Our target was a barstar (barnase inhibitor) domain-containing protein from Intrasporangiaceae, with this sequence: MRVLNDRVDLDGLIADAVEEGRQVQVIPGRATKQATLEAFSQELNFPEWFGMNLDALADCLDTLARESEGEWEIVWDGIAELRRDDPRAAAGIESILRELNDEHPKVHVTLINR

We began with this antibody Fv, numbered sequentially along each chain: VH: QVQLQQSGAELVKPGASVKLSCKASGYTYGADIDYWVKQRPGQGLEWIGEIGQYKGNTNFNEKFKSKATLTVDKSSSTAYMQLSSLTSEDSAVYYCTRYHDPTYWGQGTLVTVSA VL: DIQMTQSPASLSVSVGETVTITCRASENIDFSIAWYQQKQGKSPQLLVYAADYLKDGVPSRFSGSGSGTQYSLKINSLQSEDFGSYYCQHDYGTSITFGGGTKLEIK

A model of the two together, with the target as the first chain:
């Protein structure tokens, strides 16, 4: 899992991932746990029954990784606000994304601290 | 896995220019940013400026904006810094870095400005 | 530019002690801080980035913390190989500034 700073060129990041044959999904930063989970659900097309909690996030991400064809680049762009306002939720989501990256060779996770 | 190899030590006269190189080997990507750091003997680290690999955009420490010129050659995976109008104050070790996860540092290039 | 005030400038400690080095930014840097170790005659080595992310291969006795303008590097149970100079560095916005450094010496 990569954790990049505010200086990263997102267009360059996307171009690299596409050149490597990866599908790219960018998850926008949000201020609350609920808004962050909603952003993941919307950008990754989670089922309507998505339970809006960390266990459900982990399950849906694992299912995405197991059932998807090809390679993925998942970019969580703008983690700083949640880290400031809900550090426990930020740490929980970061832990889930780290496991996703480490356990699924075709899924690559990047966090952008901004 | 990424290794940054910097050009060899330079002994130059005041008023001259020098061009330092920094060649990357191993995997790199277009989101990488190369930045340069100055360290005078017994002193701390000083950021000179940076150049993005994708767009070639630059940002400089204002102190170095008229001193340093940064370029990249993507085909050879090499970054360059030219230092102009050298004085004894420019005698230092110069590091290149590549912002890649993890960030990589070159071995440093000693520049000595001597009359 | 954002100034980084690093303290202490030097520290004399024994192996096995716990050390804390601090950096204060002149304005909010939103976790945009890295910590480096430099041995004499060597390039700086990254320890911690994004305030609290440990670089792979760095011993777990190193940890970073902080938010806003106040950040720290902690070394638990200091080892003999941990002596050297330490620098904080912000990379918030369009500039980079290093702290003045901390020389960590054996007592």
């Amino acid at each position: 899992m990569r954790v990049l700073n505010d200086r990263v060129d997102l267009d360059g990041l996307i171009a690299d991932a596409v050149e490597e044959g990866r599908q790219v999904q960018v998850i926008p930063g949000r201020a609350t746990k609920q808004a962050t989970l909603e952003a993941f659900s919307q950008e990754l097309n989670f089922p309507e029954w998505f339970g809006m909690n960390l266990d459900a996030l982990a399950d849906c991400l694992d299912t995405l990784a197991r059932e998807s064809e090809g390679e993925w680049e998942i970019v969580w762009d703008g983690i700083a606000e949640l880290r400031r306002d809900d550090p426990r939720a930020a740490a929980g989501i970061e832990s889930i994304l780290r496991e996703l990256n480490d356990e699924h060779p075709k899924v690559h996770v990047t966090l952008i601290n901004r | 896995q990424v290794q940054l190899q910097q050009s060899g030590a330079e002994l130059v006269k005041p008023g001259a220019s020098v061009k330092l190189s920094c060649k990357a080997s191993g995997y790199t990507y277009g989101a990488d940013i190369d930045y340069w750091v100055k360290q005078r003997p017994g002193q701390g680290l000083e950021w000179i400026g940076e150049i993005g690999q994708y767009k070639g955009n630059t940002n400089f420490n204002e102190k170095f904006k008229s001193k340093a010129t940064l370029t990249v050659d993507k085909s050879s995976s090499t970054a360059y810094m030219q230092l102009s109008s050298l004085t004894s104050e420019d005698s230092a070790v110069y590091y290149c870095t590549r912002y890649h996860d993890p960030t990589y540092w070159g071995q440093g290039t000693l520049v000595t400005v001597s009359a | 530019d954002i100034q980084m005030t690093q303290s202490p400038a030097s520290l004399s400690v024994s192996v096995g002690e716990t050390v804390t080095i601090t950096c204060r930014a002149s304005e909010n840097i939103d976790f945009s801080i890295a910590w480096y170790q430099q041995k004499q005659g060597k390039s700086p080595q990254l320890l911690v980035y994004a305030a609290d992310y440990l670089k792979d291969g760095v011993p777990s006795r190193f940890s970073g913390s902080g938010s806003g303008t106040q950040y720290s590097l902690k070394i638990n149970s200091l080892q003999s190989e941990d002596f050297g100079s330490y620098y904080c560095q912000h990379d918030y916005g369009t500039s980079i500034t290093f702290g003045g450094g901390t020389k960590l010496e054996i007592k």

All the structures and binding outcomes here were computed rather than measured.

In this model, our first variant, VL F31L/D52Y, appeared to leave the binder far worse at binding the target. VL F31 had rested against target A80, R83 and R84, and the smaller leucine held on to R83 alone. VL D52 had formed a salt bridge with that same arginine, which the tyrosine merely grazed. Either loss could have mattered, and the starting design remained our baseline.

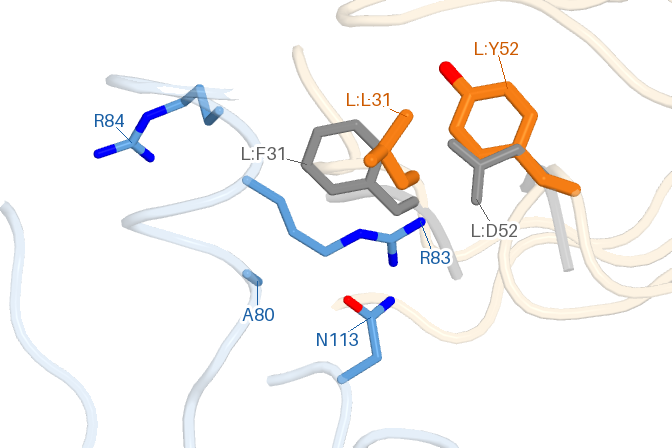
VL F31L/D52Y is shown near target A80, R83 and R84, with old side chains gray, new ones orange and target residues blue. Throughout, dashed lines are the polar contacts of just the one model drawn; only those that persist from model to model count as bonds in the text.

The VH Y29F/VL F31E variant was predicted to leave this binder much less able to bind. VH Y29, in CDR-H1, had lain against target D16, and VL F31 against the helix carrying target R83. The variant had no reliable placement on the target, so we couldn't tell what removing a hydroxyl or trading a ring for an acid did to those contacts. We kept neither substitution.

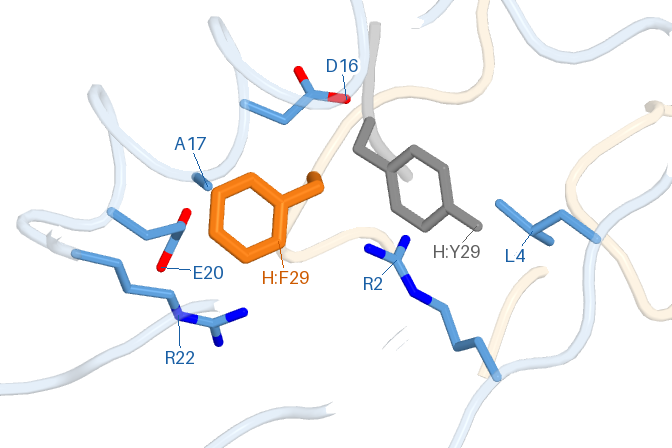
VH Y29F is laid onto the earlier design's pose, near target D16, A17 and E20.

In simulations of the complex, VH A31S/VL Y92S was predicted to bind more favorably than the baseline. The serine at VH 31 kept the backbone hydrogen bond to target D16 and added one from its side chain, while its packing shifted from target L13 to G12. A small hydroxyl suits a nearby carboxylate, which may explain the gain. VL 92 stayed at the fringe of the interface, but its neighbors in CDR-L3 rearranged their contacts, so it may have contributed too. Both substitutions went forward.

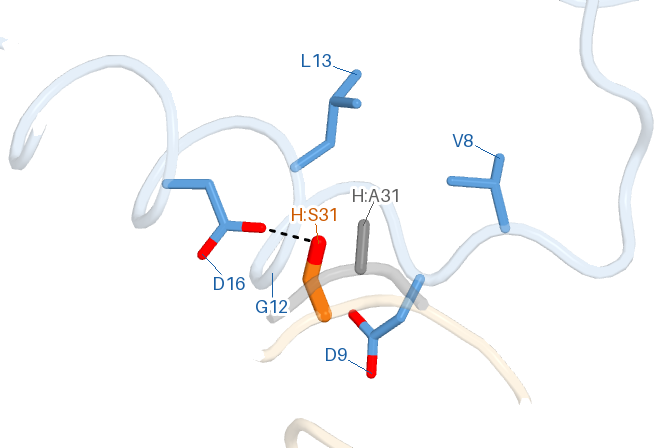
VH A31S appears beside target G12, L13 and D16.

The VH S31M/VL F31E variant was predicted to bind the target far worse. Methionine lacked the hydroxyl that had bonded to target D16, and glutamate replaced the ring lying against target R83 and R84. You might expect an acid to suit two arginines, but no dependable structure emerged to show such a pairing. The baseline stood.

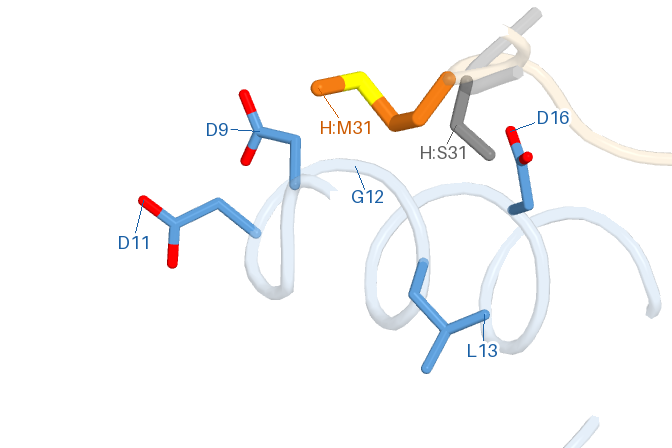
VH S31M is overlaid on the earlier design's pose, with target G12, L13 and D16.

What VL F31E/A50D did to modelled binding was weaken it sharply. VL A50, in CDR-L2, had hydrogen-bonded to target R83 through its backbone, while VL F31 covered target R83 and R84. Again the pose was too uncertain to read, and we discarded the pair. VL F31E had now accompanied three such results, which made it a suspect, although it was never tested alone.

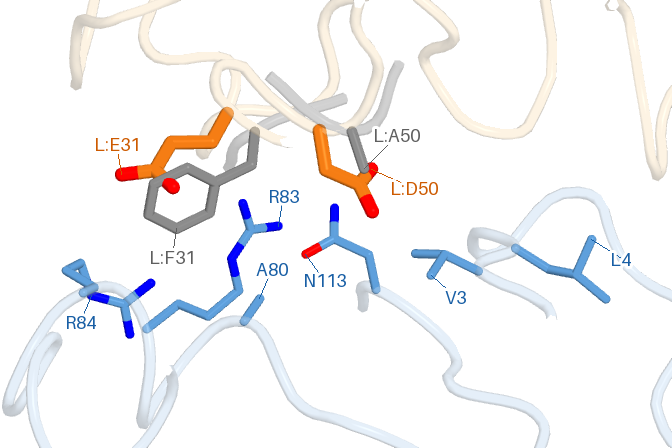
VL F31E/A50D is placed on the earlier design's pose, near target V3, R83 and R84.

In this model, VH K55Y/VL A50W appeared to make a much poorer binder. The tyrosine in CDR-H2 exchanged a salt bridge with target D9 for a hydrogen bond to D11. The tryptophan reached target V3, I79 and N113, but gave up the backbone bond to R83. Meanwhile, CDR-H3 lost contacts with target N5 and R2, suggesting that the added bulk had shifted the binder. We left both behind.

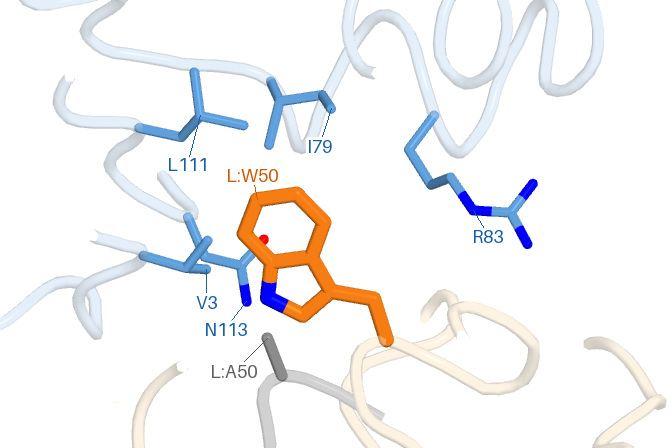
VL A50W is drawn among target V3, I79, R83 and N113.

The VH G30L/I33L variant was expected to leave the binder better able to bind. Glycine at VH 30 had only skimmed target D16, whereas leucine packed against target G12 and D16 and made a backbone hydrogen bond to the latter. Plausibly, it filled the space over that helical glycine, which has no side chain. VH 33 lay against target R7 before and after. We couldn't divide the credit, and both joined the baseline.

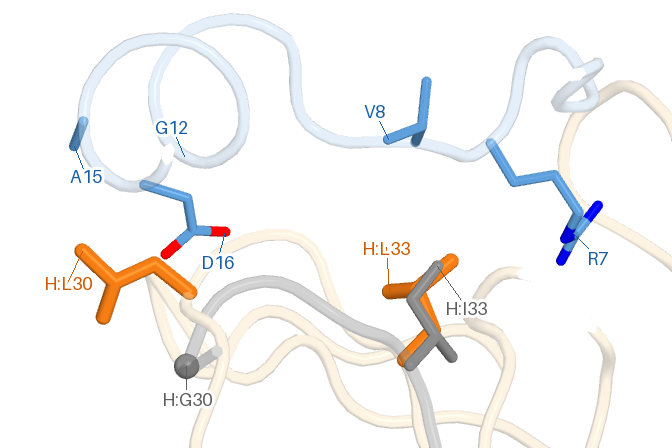
VH G30L/I33L is shown with target R7, G12 and D16.

In simulations, VH E50D/H100W was computed to bind far less favorably than this new baseline. The shorter acid still formed a salt bridge with target R7, and the tryptophan packed against target R2 and L4, where histidine had hardly made contact. Elsewhere, though, VH L30 came off target G12 and VH K55 let go of target D9. The new packing perhaps came at the expense of the wider fit, and we dropped the pair.

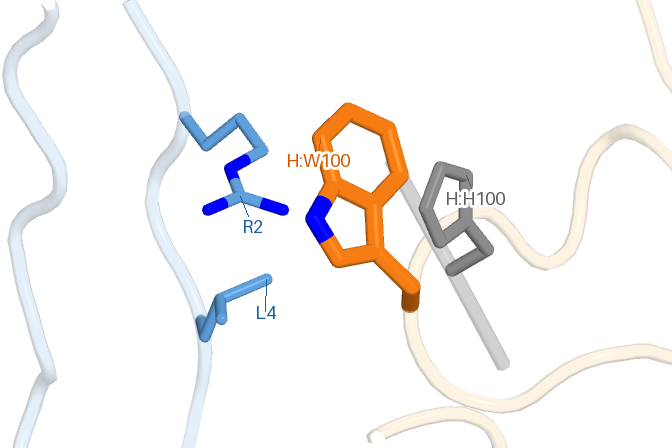
VH H100W appears next to target R2 and L4.

The VH L33I/Y99E variant was computed to bind about as well as the baseline. The restored isoleucine still lay against target R7. In CDR-H3, VH Y99 had packed against target L4 and N5 and bonded to the N5 backbone; glutamate instead hydrogen-bonded to N5 and formed a salt bridge with target R7. Gains and losses may have cancelled, since CDR-L3 also gave up backbone bonds to that arginine. The baseline didn't change.

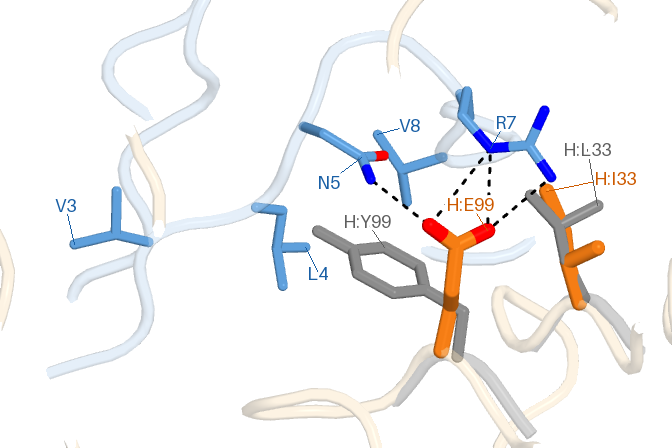
VH L33I/Y99E is drawn with target L4, N5 and R7.

What VL D52F/S95R did to predicted binding was weaken it greatly. Phenylalanine couldn't replace the salt bridge to target R83. VL 95 lost its backbone bond to target R7, and its new arginine brought like charges close together. This was the second large setback involving an aromatic at VL 52, hinting that the acid mattered there. Neither substitution was retained.

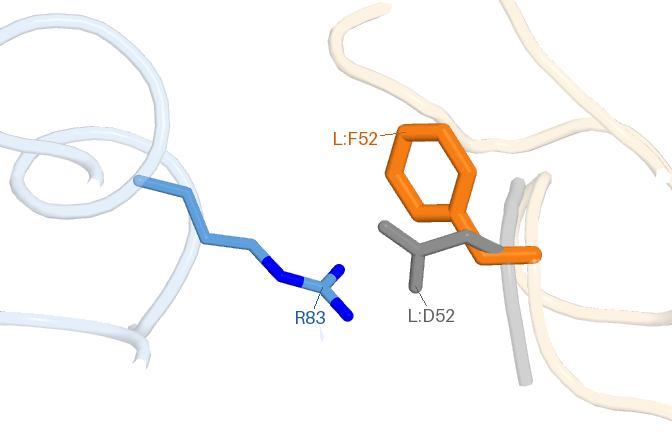
VL D52F is shown beside target R83.

In this model, VH L33Y/VL S92E appeared to leave the binder worse at binding. The tyrosine extended its contacts from target R7 to V8 and D9. The glutamate lost serine's backbone bond to target R7 and settled against D6, putting two acids side by side. Repulsion there, or crowding by the ring, may have outweighed the extra packing. We stayed with the baseline.

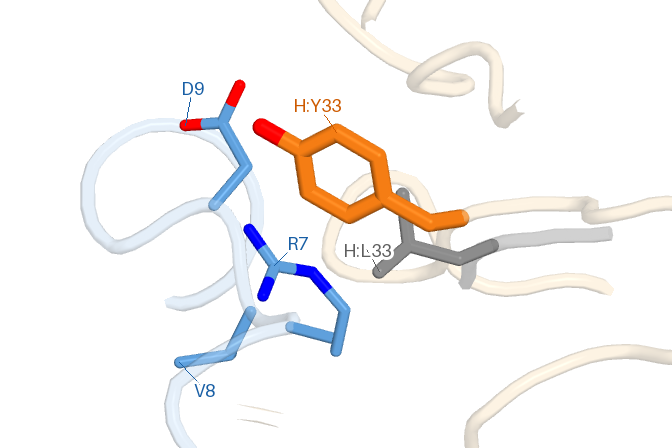
VH L33Y appears alongside target R7, V8 and D9.

The VH E50D/VL G93L variant was predicted to leave the binder less able to bind, and we set it aside. Aspartate again preserved the salt bridge to target R7. VL G93 had made backbone bonds to target D6 and R7; leucine kept the latter but only packed against D6. CDR-L3 may have needed glycine's flexibility, or the shorter acid may have pulled CDR-H2 out of position.

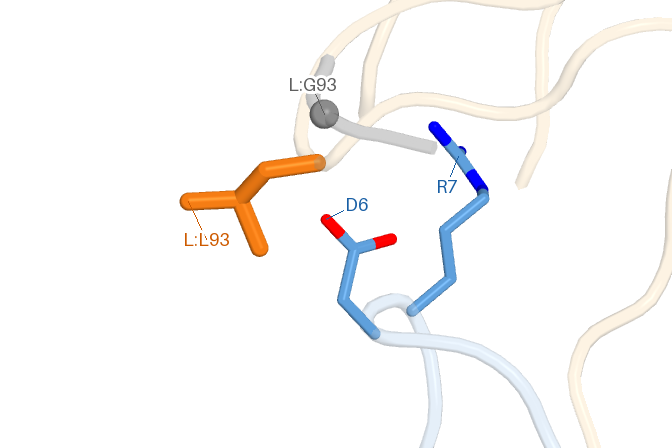
VL G93L is drawn near target D6 and R7.

In simulations, VH E50T/VL S95H was predicted to bind much less favorably than the baseline. Threonine, short and neutral, lost the salt bridge to target R7. VL S95 had bonded to the same arginine through its backbone, while histidine found no lasting contact. Loosening the hold on that arginine from both chains probably explains the drop. We kept neither.

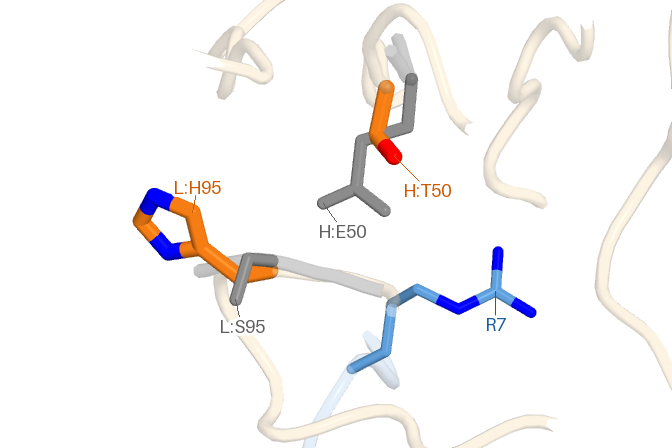
VH E50T/VL S95H is shown with target R7.

The VH Y54N/Y99E variant was predicted to bind the target better. In CDR-H2, a ring lying across target D9, D11 and G12 gave way to a small amide that hydrogen-bonded to D9. VH 99 traded its contacts with target L4 and N5 for a salt bridge to R7. Since VH Y99E had earlier been part of a neutral pair, the asparagine may have made the difference, but VH L33I could equally have masked a benefit then. Both substitutions entered the baseline.

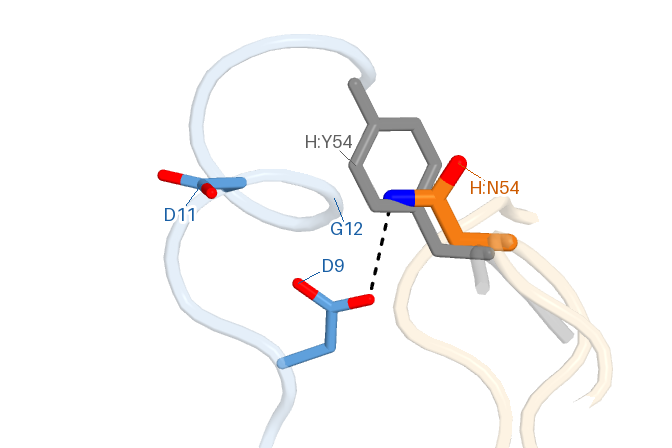
VH Y54N appears by target D9, D11 and G12.

What VH Y27N/VL D30R did to computed binding was weaken it severely. VH Y27 had only brushed target E19, so it had little contact to lose. VL D30, however, had made a salt bridge to target R84 and a backbone bond to N113, and arginine kept neither. Reversing the charge beside a basic patch seemed the likelier cause. The baseline held.

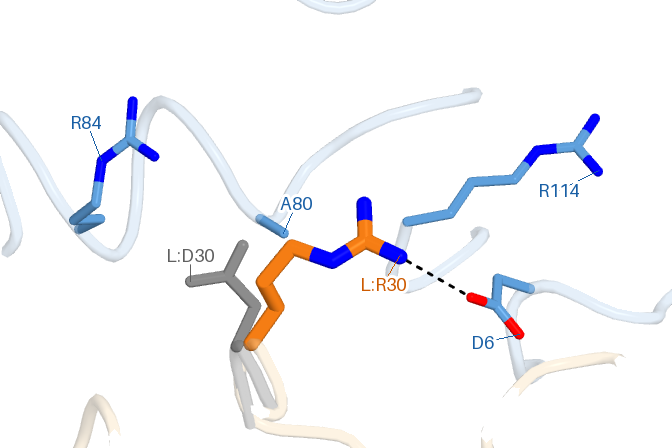
VL D30R is drawn with target A80, R84 and R114.

In this model, VH Y35M/VL F31M appeared to make the binder worse at binding. VH 35 scarcely reached target R7 with either side chain. Methionine at VL 31 stayed against target R83 and gained a backbone bond to N113, but lost the packing against R84. A flat ring may cover two arginines better than a flexible chain does. We didn't adopt this pair.

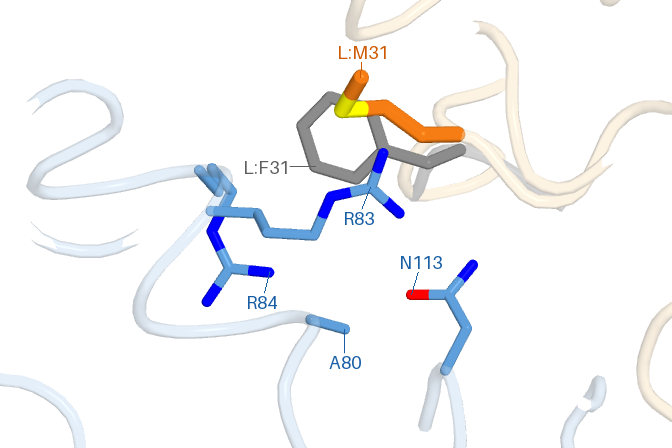
VL F31M is shown near target R83, R84 and N113.

So the best design carried VH G30L/A31S/I33L/Y54N/Y99E and VL Y92S. It had a confidently modelled interface and was predicted to bind far better than the start. Its sequence was: VH: QVQLQQSGAELVKPGASVKLSCKASGYTYLSDLDYWVKQRPGQGLEWIGEIGQNKGNTNFNEKFKSKATLTVDKSSSTAYMQLSSLTSEDSAVYYCTREHDPTYWGQGTLVTVSA VL: DIQMTQSPASLSVSVGETVTITCRASENIDFSIAWYQQKQGKSPQLLVYAADYLKDGVPSRFSGSGSGTQYSLKINSLQSEDFGSYYCQHDSGTSITFGGGTKLEIK

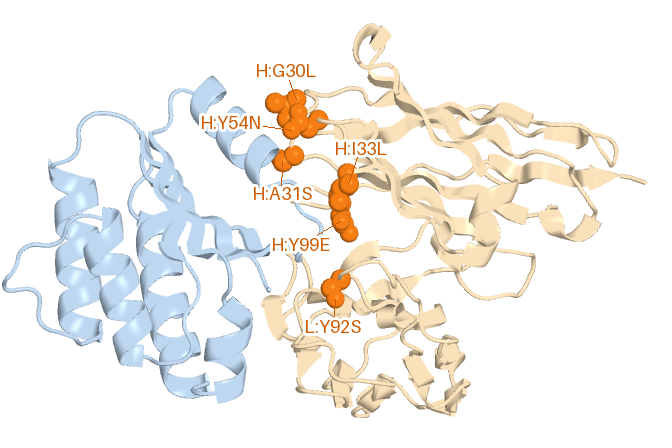
The whole final complex shows the target in pale blue, the binder in pale orange and the side chains changed from the start as orange spheres.

What, then, did this target want? Every substitution came with a partner, so these lessons are inferences. Around target R7, the predictions favored glutamates at VH 50 and 99, aliphatic packing from VH L33 and VL I96, and a CDR-L3 with small residues at VL 92 and 93, its backbone bonding to the target loop. Along the acidic stretch from target D9 to E20, they favored leucine at VH 30 to cover target G12, and small hydrogen-bond donors, serine at VH 31 and asparagine at VH 54. The salt bridge from VH K55 to target D9 looked dispensable, since the best design lacked it. At target R83 and R84, they favored phenylalanine at VL 31, supported by acids at VL 30 and 52.

The predictions ran against variants that replaced that phenylalanine, removed or shortened an acid facing an arginine, or brought like charges together. They also disfavored the variants with large aromatics at VL 50, VH 33 or VH 100, even though each of those rings touched more of the target than the residue it replaced.